Side-chain changes in a minibinder against a Pedobacter DUF2384 protein

The site on this DUF2384 domain-containing protein from Pedobacter poses a mixed chemical problem. Greasy helical side chains lie beside charged groups and polar loops, so a binder has to cover the hydrophobic surface without stripping water from polar atoms that then find no partner. Every structure and shift in binding described here is computed from modelled interfaces, and none is measured.

Target sequence: MKKKVDDLKNAEEPVVTYGVINETLMAAMMGNQHSSPSDFDLIALARKGIPKKSLTALGKQISLTMEEIASILHISDRTLQRYTQDTLVKTEYADRAIALAKLYERGIEVLGTTKAFNSWIRHPNKALNNETPLNLLDTGIGFEMVLQVLGRIEYGVFS

Starting minibinder, 90 residues: MSSEEERLRALYRKKAREFILEYMEERKELTASEEFDDEPHFPVAMGARFEFKRQVSPELWRRYLPAYNEVLDEFVDELVRLDREKKARQ

In silico complex, binder last:
Amino acid sequence: MKKKVDDLKNAEEPVVTYGVINETLMAAMMGNQHSSPSDFDLIALARKGIPKKSLTALGKQISLTMEEIASILHISDRTLQRYTQDTLVKTEYADRAIALAKLYERGIEVLGTTKAFNSWIRHPNKALNNETPLNLLDTGIGFEMVLQVLGRIEYGVFS
Amino acid sequence: MSSEEERLRALYRKKAREFILEYMEERKELTASEEFDDEPHFPVAMGARFEFKRQVSPELWRRYLPAYNEVLDEFVDELVRLDREKKARQ
């Protein structure tokens, strides 16, 4: 039986949070954070490439090590370590980095907080054959499976 | 800062906690096996957020959001602690 919670008066608006893409990836290329980027803005970002410092910032923001990011992007940890902070990561890797950032924004939206999502993504999941969602992100099929599970959570379909 | 603001925050937290607990209780039978409760707790507790959001106006939801997220993080901490204790036992 569901309860109604709409009787409360609130004197202040909640703090608006910005997306991972705006705070880490677009800031390096477009300056100040703005409205959410369009898909065409993200395509342009992928084609231009993203600097390594933006990957480092992404990893800190979403609590992934550079080794984990390298695995997801299919770039060797040694190659990534040799890049300077201003080196542009090529389109194929930039595209995957953007997809990762979008997944994290989606996951935080679905699960509510960064802590909730980071716990979930590292926890073995029966719907994913007892793999962690994080371990599946190194393939496009795995990415899609994780997004489908998040969609099921959002709409309350757990079985 | 203000006494009214602190009182409203506490009320928002209390109502959010009550909702999450009731939502979880109503759905504890979603899995076929009671032996493996770990996974139902994570998805169910986190899914409550969308049902809560559907029951309130968008304006009220924005007011609840900071308190709701604090309560959710507390639930996540508890679930992680319980999972670690299960694994440590064998």

Each trial alters the current lead, the best design up to that point, and is compared with it.

Trial 1. The change is R49N, in binder helix 2. Of the starting design and this variant, the better predicted binder is the starting design. R49 lies against target G112, a loop residue with no side chain to shield its backbone. Asparagine may be too short to reach it, but the variant cannot be placed reliably on the target, so that is only an inference. R49 stays.

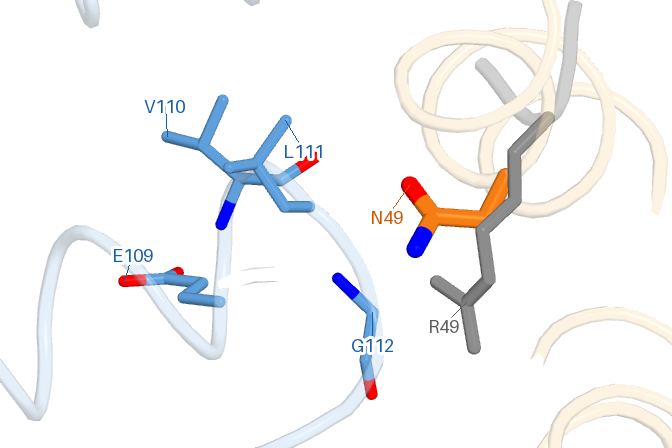
R49N beside target E109, V110, L111 and G112, with the old side chain in gray, the new one in orange and target residues in blue. Only one of the repeated predictions is pictured each time, with dashes for its possible hydrogen bonds; the text goes by what most predictions agree on, which may be fewer bonds.

Trial 2. When P43N in helix 2 and L72Y in helix 3 are applied, contact with the target should strengthen. L72 only grazes target L111, G112, T113 and A116, whereas Y72 rests against L111, T113 and A116 and hydrogen bonds to the L111 backbone. Position 43 stays marginal, trading a light touch on target F158 for I153 and V157. The binder also shifts: R49 gains a hydrogen bond to the target G112 backbone and D83 gains one to target H123, while F36 leaves target K126 and V76 leaves target K115. Tyrosine looks the likelier contributor, though this pair cannot separate the two. Both changes are carried forward.

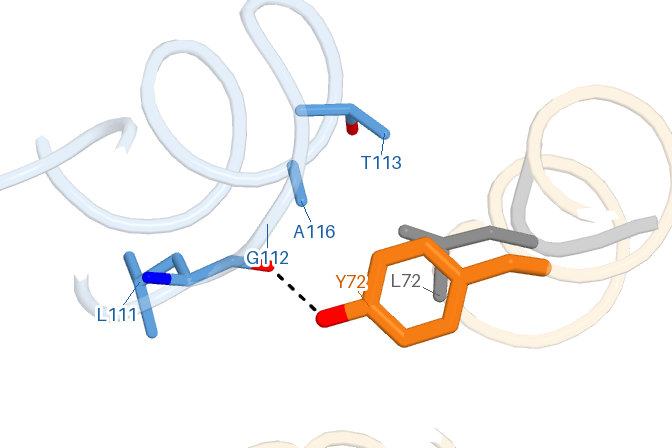
L72Y with target L111, G112, T113 and A116.

Trial 3. Against the current lead, E39N in helix 2 likely ties on binding. E39 hydrogen bonds to target N125, while the shorter, neutral N39 just brushes target W120, H123, P124 and N125. That bond may be worth little, as is common where water competes for the same groups. The lead keeps E39.

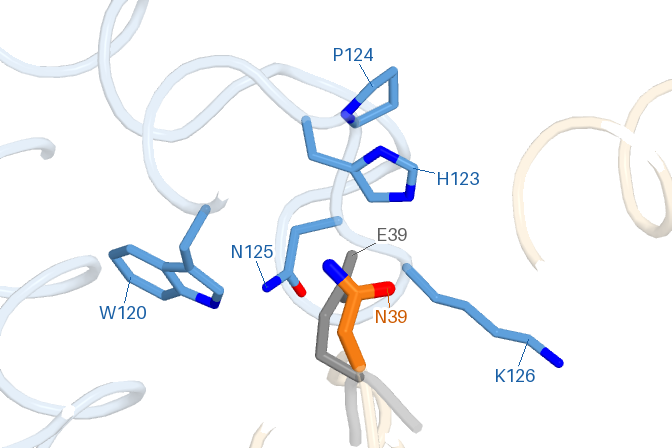
E39N with target W120, H123, P124, N125 and K126.

Trial 4. Between the current lead and its M46I variant, the variant is expected to bind better. In helix 2, M46 contacts target V110 and L111; after a shift, I46 contacts L111 and V157. A branched hydrophobe with fewer rotatable bonds may fit this greasy patch while giving up less freedom. I46 joins the lead.

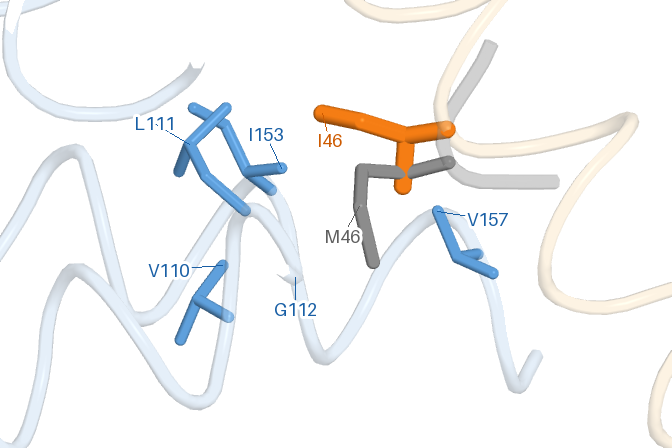
M46I with target V110, L111, G112, I153 and V157.

Trial 5. With R63V in helix 3, binding should persist essentially unchanged. R63 has no stable partner in this lead, and valine only skims target E13. The binder moves so that its K15 meets target L8 and its E22 and E26 meet target M1, but these contacts with the target's N-terminal stretch bring no evident benefit. The change is dropped.

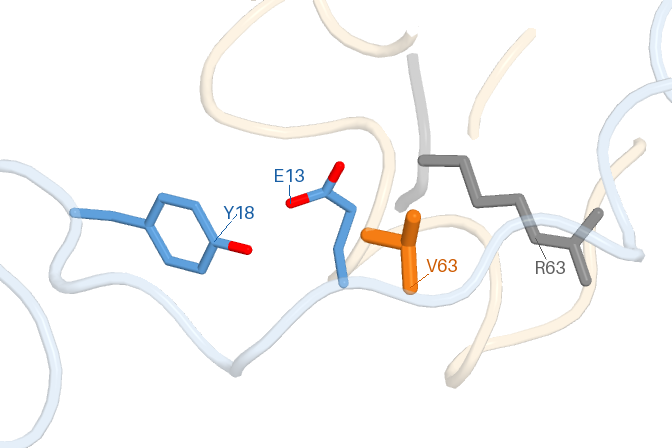
R63V with target E13 and Y18.

Trial 6. Compared with the current lead, R62L plus K87E, both in helix 3, likely comes out even. Neither arginine nor leucine at 62 holds a lasting contact, and E87 loses only the faint touch of K87 on target H123. The binder becomes more negative with little apparent effect, which fits two peripheral positions. Neither change is kept.

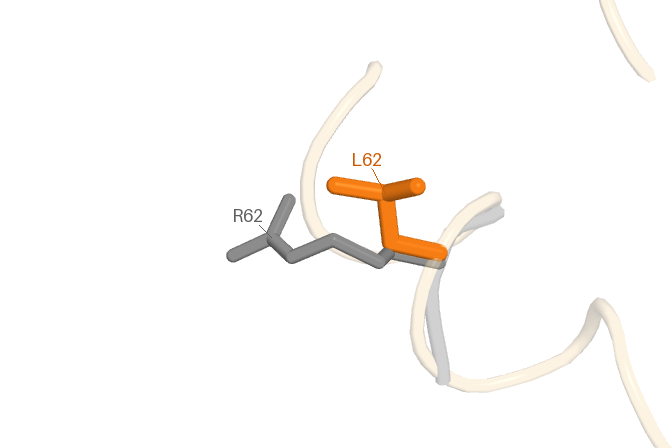
R62L, with the old binder laid onto the new pose and no target residue near enough to draw.

Trial 7. Of the current lead and the R49L variant, the lead is predicted to be the better binder by far. R49 both lies against target G112 and hydrogen bonds to its backbone. Leucine's side chain cannot make that bond, which may matter in this design, although the variant yields no dependable bound structure to check. R49 is retained.

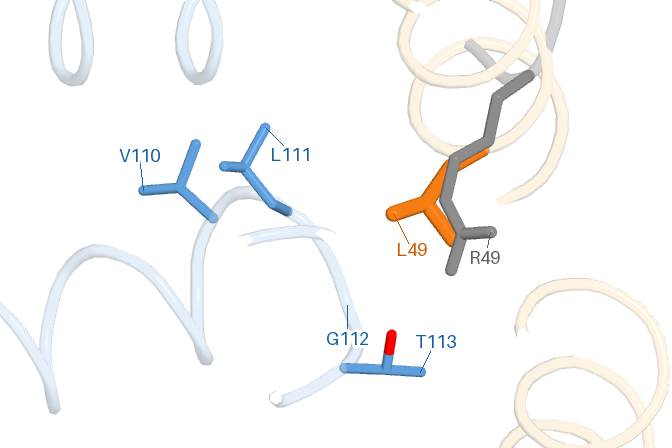
R49L with target V110, L111, G112 and T113.

Trial 8. When N69S and V80N are made in helix 3, contact with the target should weaken sharply. In the lead, N69 sits against target T113, and V80 lightly touches target S119 and H123. Serine shortens the first side chain and asparagine makes the second polar. With no trustworthy placement for the variant, the loss cannot be assigned to either, and both are discarded.

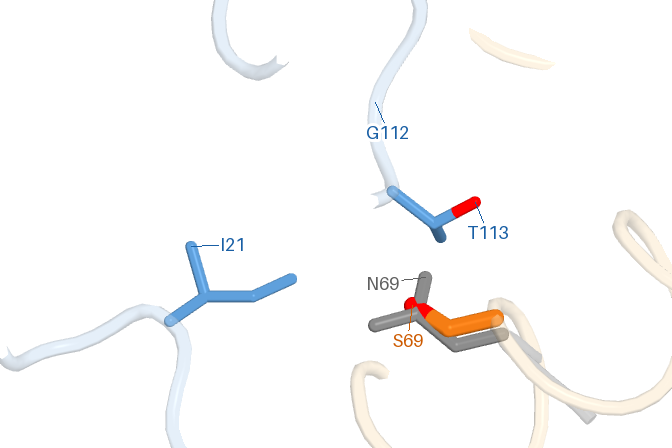
N69S with target I21, G112 and T113, the variant laid onto the earlier design's pose.

Trial 9. Against the current lead, Y72L likely loses on binding, and heavily. This undoes one change from trial 2 while leaving N43 in place, so it isolates the tyrosine. Leucine has neither the ring that covers target L111, T113 and A116 nor a hydroxyl for the L111 backbone. The variant's binding mode is too uncertain to show which feature matters more. Y72 stays.

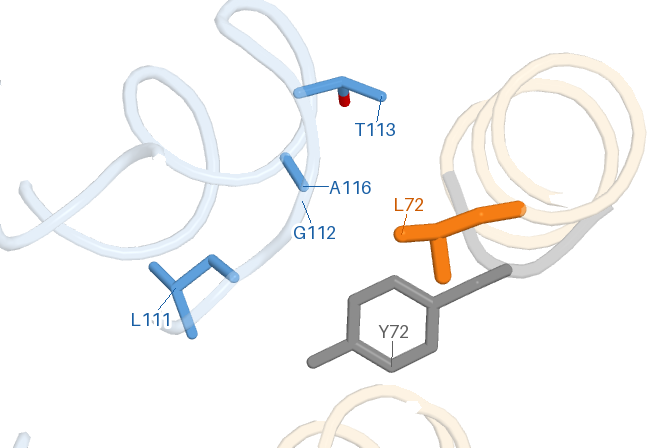
Y72L with target L111, G112, T113 and A116.

Trial 10. I46L and F50R come together in helix 2, and of lead and variant, the better modelled binder is the variant. L46 keeps target L111 but loses V157, and R50 keeps target F158 while also losing V157. The gains appear elsewhere as the binder shifts: D38 meets target K126, and H41 hydrogen bonds to target H123. Local contacts do not explain the improvement, and neither change can take sole credit. Both enter the lead.

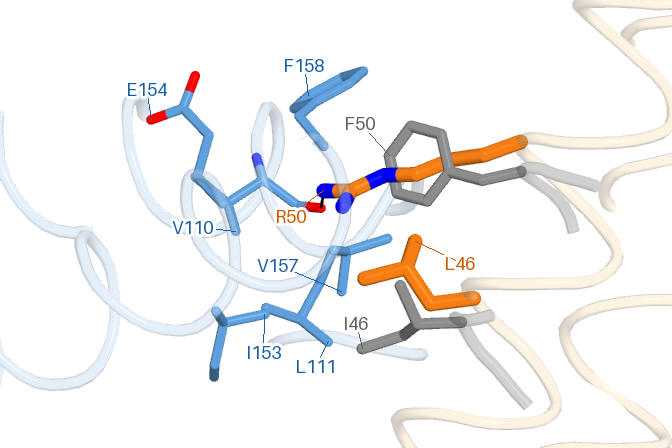
F50R and I46L with target V110, L111, I153, E154, V157 and F158.

Trial 11. With E4L in helix 1 and R84H in helix 3, binding should weaken. Position 4 makes no persistent contact either way. R84 grazes target R122 and H123, while H84 grazes only H123, and the hydrogen bond from binder H41 to H123 disappears. A disturbance around that histidine is plausible, but these thin contacts do not settle the cause. The lead stands.

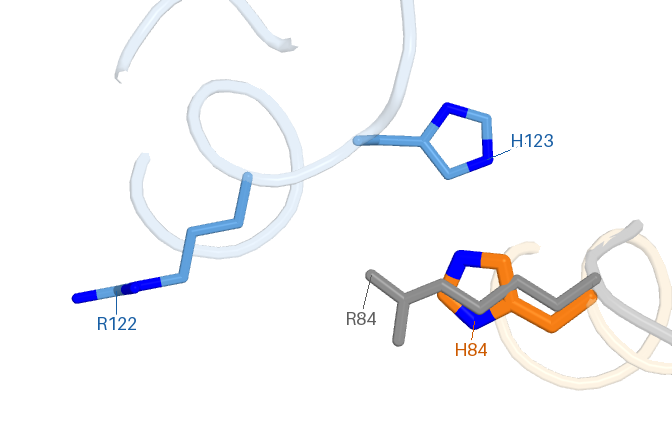
R84H with target R122 and H123.

Trial 12. Set against the current lead, R63E with Y72L likely loses. R63 now lies on target E13 and P14, contacts that glutamate gives up, perhaps through charge repulsion. L72 keeps target A116 but loses T113 and the bond to the L111 backbone, and the binder docks differently. Trial 9 makes the missing tyrosine the main suspect, though R63E may contribute. Neither is adopted.

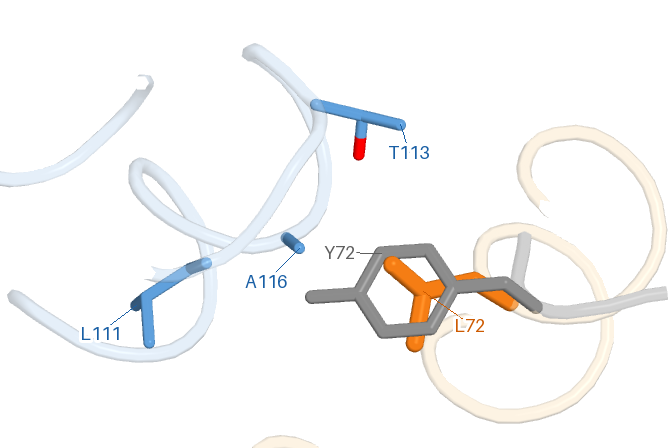
Y72L with target L111, T113 and A116, the old binder laid onto the new pose.

Trial 13. Of the current lead and the V80D variant, neither is predicted to bind better. Valine's slight contact with target H123 gives way to a hydrogen bond from aspartate to target S119. Binder D77 gains contact with target K115, while H41 loses its bond to target H123. These effects may cancel, particularly as taking water from a carboxylate is costly. V80 remains.

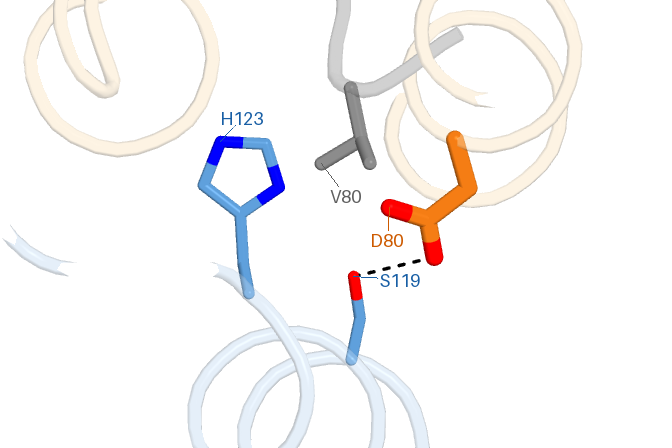
V80D with target S119 and H123.

Trial 14. When D38F is applied in helix 2, contact with the target should strengthen. D38 lies against target K126, whereas F38 settles on target S119 and H123. Binder F42 leaves those two residues and picks up target A116, R50 gains target I153, and D77 gains target K115. The ring probably offers the histidine a broad surface and helps the helix reseat, enough to outweigh losing the bond from binder H41 to target H123. F38 is carried forward.

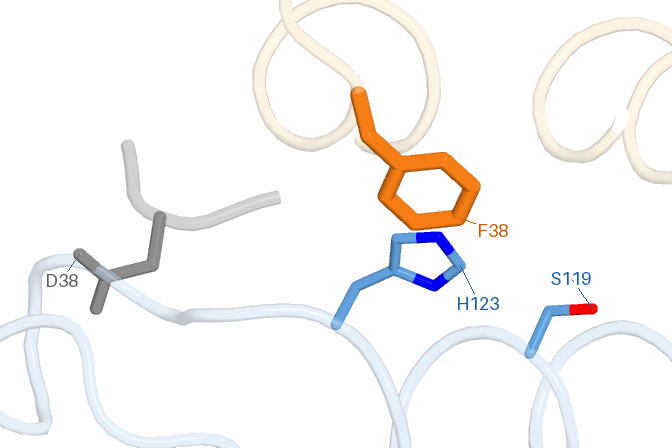
D38F with target S119 and H123, the old binder laid onto the new pose.

Trial 15. Against this lead, R49L likely ties on binding. The hydrogen bond to the target G112 backbone goes, and leucine merely brushes target L111 and G112. The same change is very costly in trial 7, so the value of arginine depends on its surroundings. Perhaps the intervening changes at 38, 46 and 50 let helix 2 hold its place without it. The lead keeps R49.

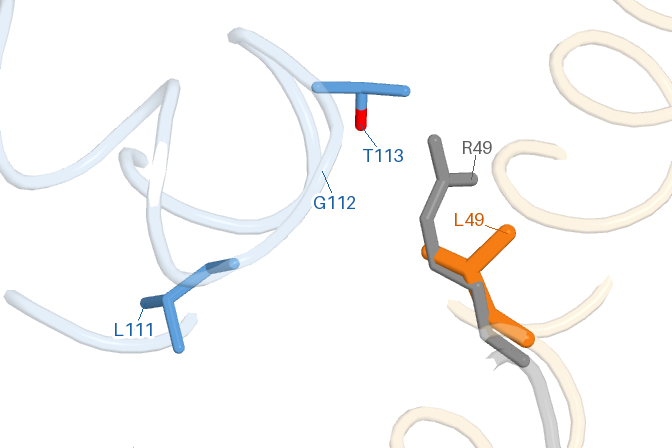
R49L with target L111, G112 and T113.

Trial 16. Between the current lead and a variant with E39W and F42W in helix 2, the prediction favors the lead. E39 contacts target N125 and K126 and hydrogen bonds to the K126 backbone; W39 exchanges all that for target W120. W42 keeps the contacts of F42 with target L111, A116 and W120 and adds S119. Meanwhile binder F38, R50 and D77 lose their packing against target S119, I153 and K115, respectively. Two bulky indoles may push the binder out of register, though their effects are not separated. Both are dropped.

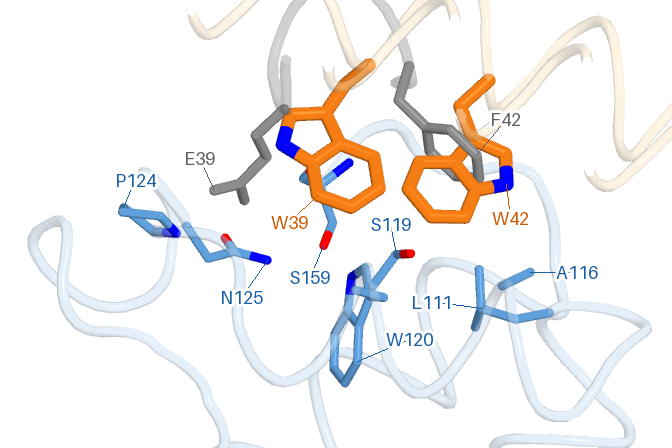
F42W and E39W with target L111, A116, S119, W120, P124, N125 and S159.

Trial 17. When L46M and Y72I are applied, binding should weaken. M46 keeps target L111 and adds I153, but I72 only skims target L111, T113 and A116 and cannot form tyrosine's hydrogen bond. Binder R49 also loses its bond to the target G112 backbone, and R50 trades target I153 for G156. The result agrees with the other replacements of Y72, although methionine may share the blame. The lead is unchanged.

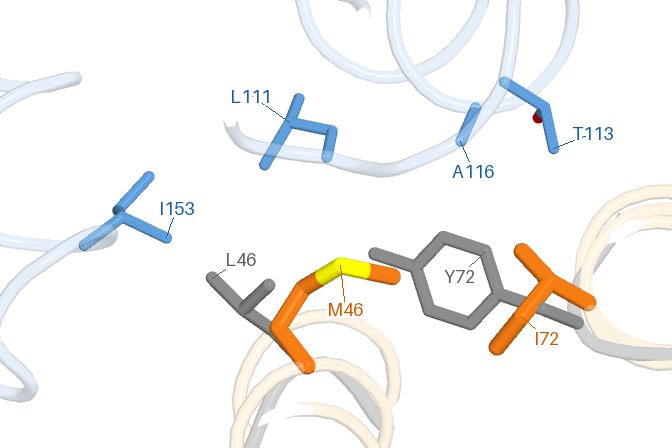
Y72I and L46M with target L111, T113, A116 and I153, the old binder laid onto the new pose.

The best design overall is the variant from trial 14, which differs from the start by D38F, P43N, M46L, F50R and L72Y. It is predicted to bind far better than the start, and its interface is modelled with confidence.

Final sequence: MSSEEERLRALYRKKAREFILEYMEERKELTASEEFDFEPHFNVALGARREFKRQVSPELWRRYLPAYNEVYDEFVDELVRLDREKKARQ

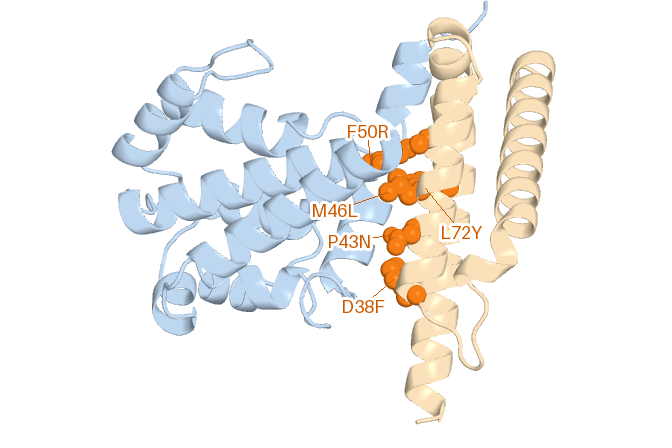
The whole final complex, with the target in pale blue, the binder in pale orange and side chains that differ from the start as orange spheres.

The predictions favor a binder that covers the surface around target L111 and A116 while hydrogen bonding to nearby backbone. The clearest preference is tyrosine at binder position 72, which does both. On helix 2, single changes support phenylalanine at 38, against target S119 and H123, and a branched hydrophobe at 46, against target L111. Isoleucine is the one tested alone there; leucine arrives together with R50, which in the final model bonds to the backbones of target V110 and I153. F42 covers target L111, A116 and W120, while E39 and R49 reach the backbones of target K126 and G112.

Helix 3 supplies a mostly polar flank, supported by modelled contacts rather than individual trials: N69 and D73 on target T113, V76 on target K115 and A116, D77 in a salt bridge with K115, and D83 bonded to target H123.

The predictions argue against an aliphatic residue at binder position 72 and against the pairs E39W with F42W, N69S with V80N, and E4L with R84H. Replacing R49 is risky, since its cost ranges from negligible to large depending on the rest of the interface. Extra contacts with the target's N-terminal stretch, or an aspartate at binder position 80, bring no expected gain.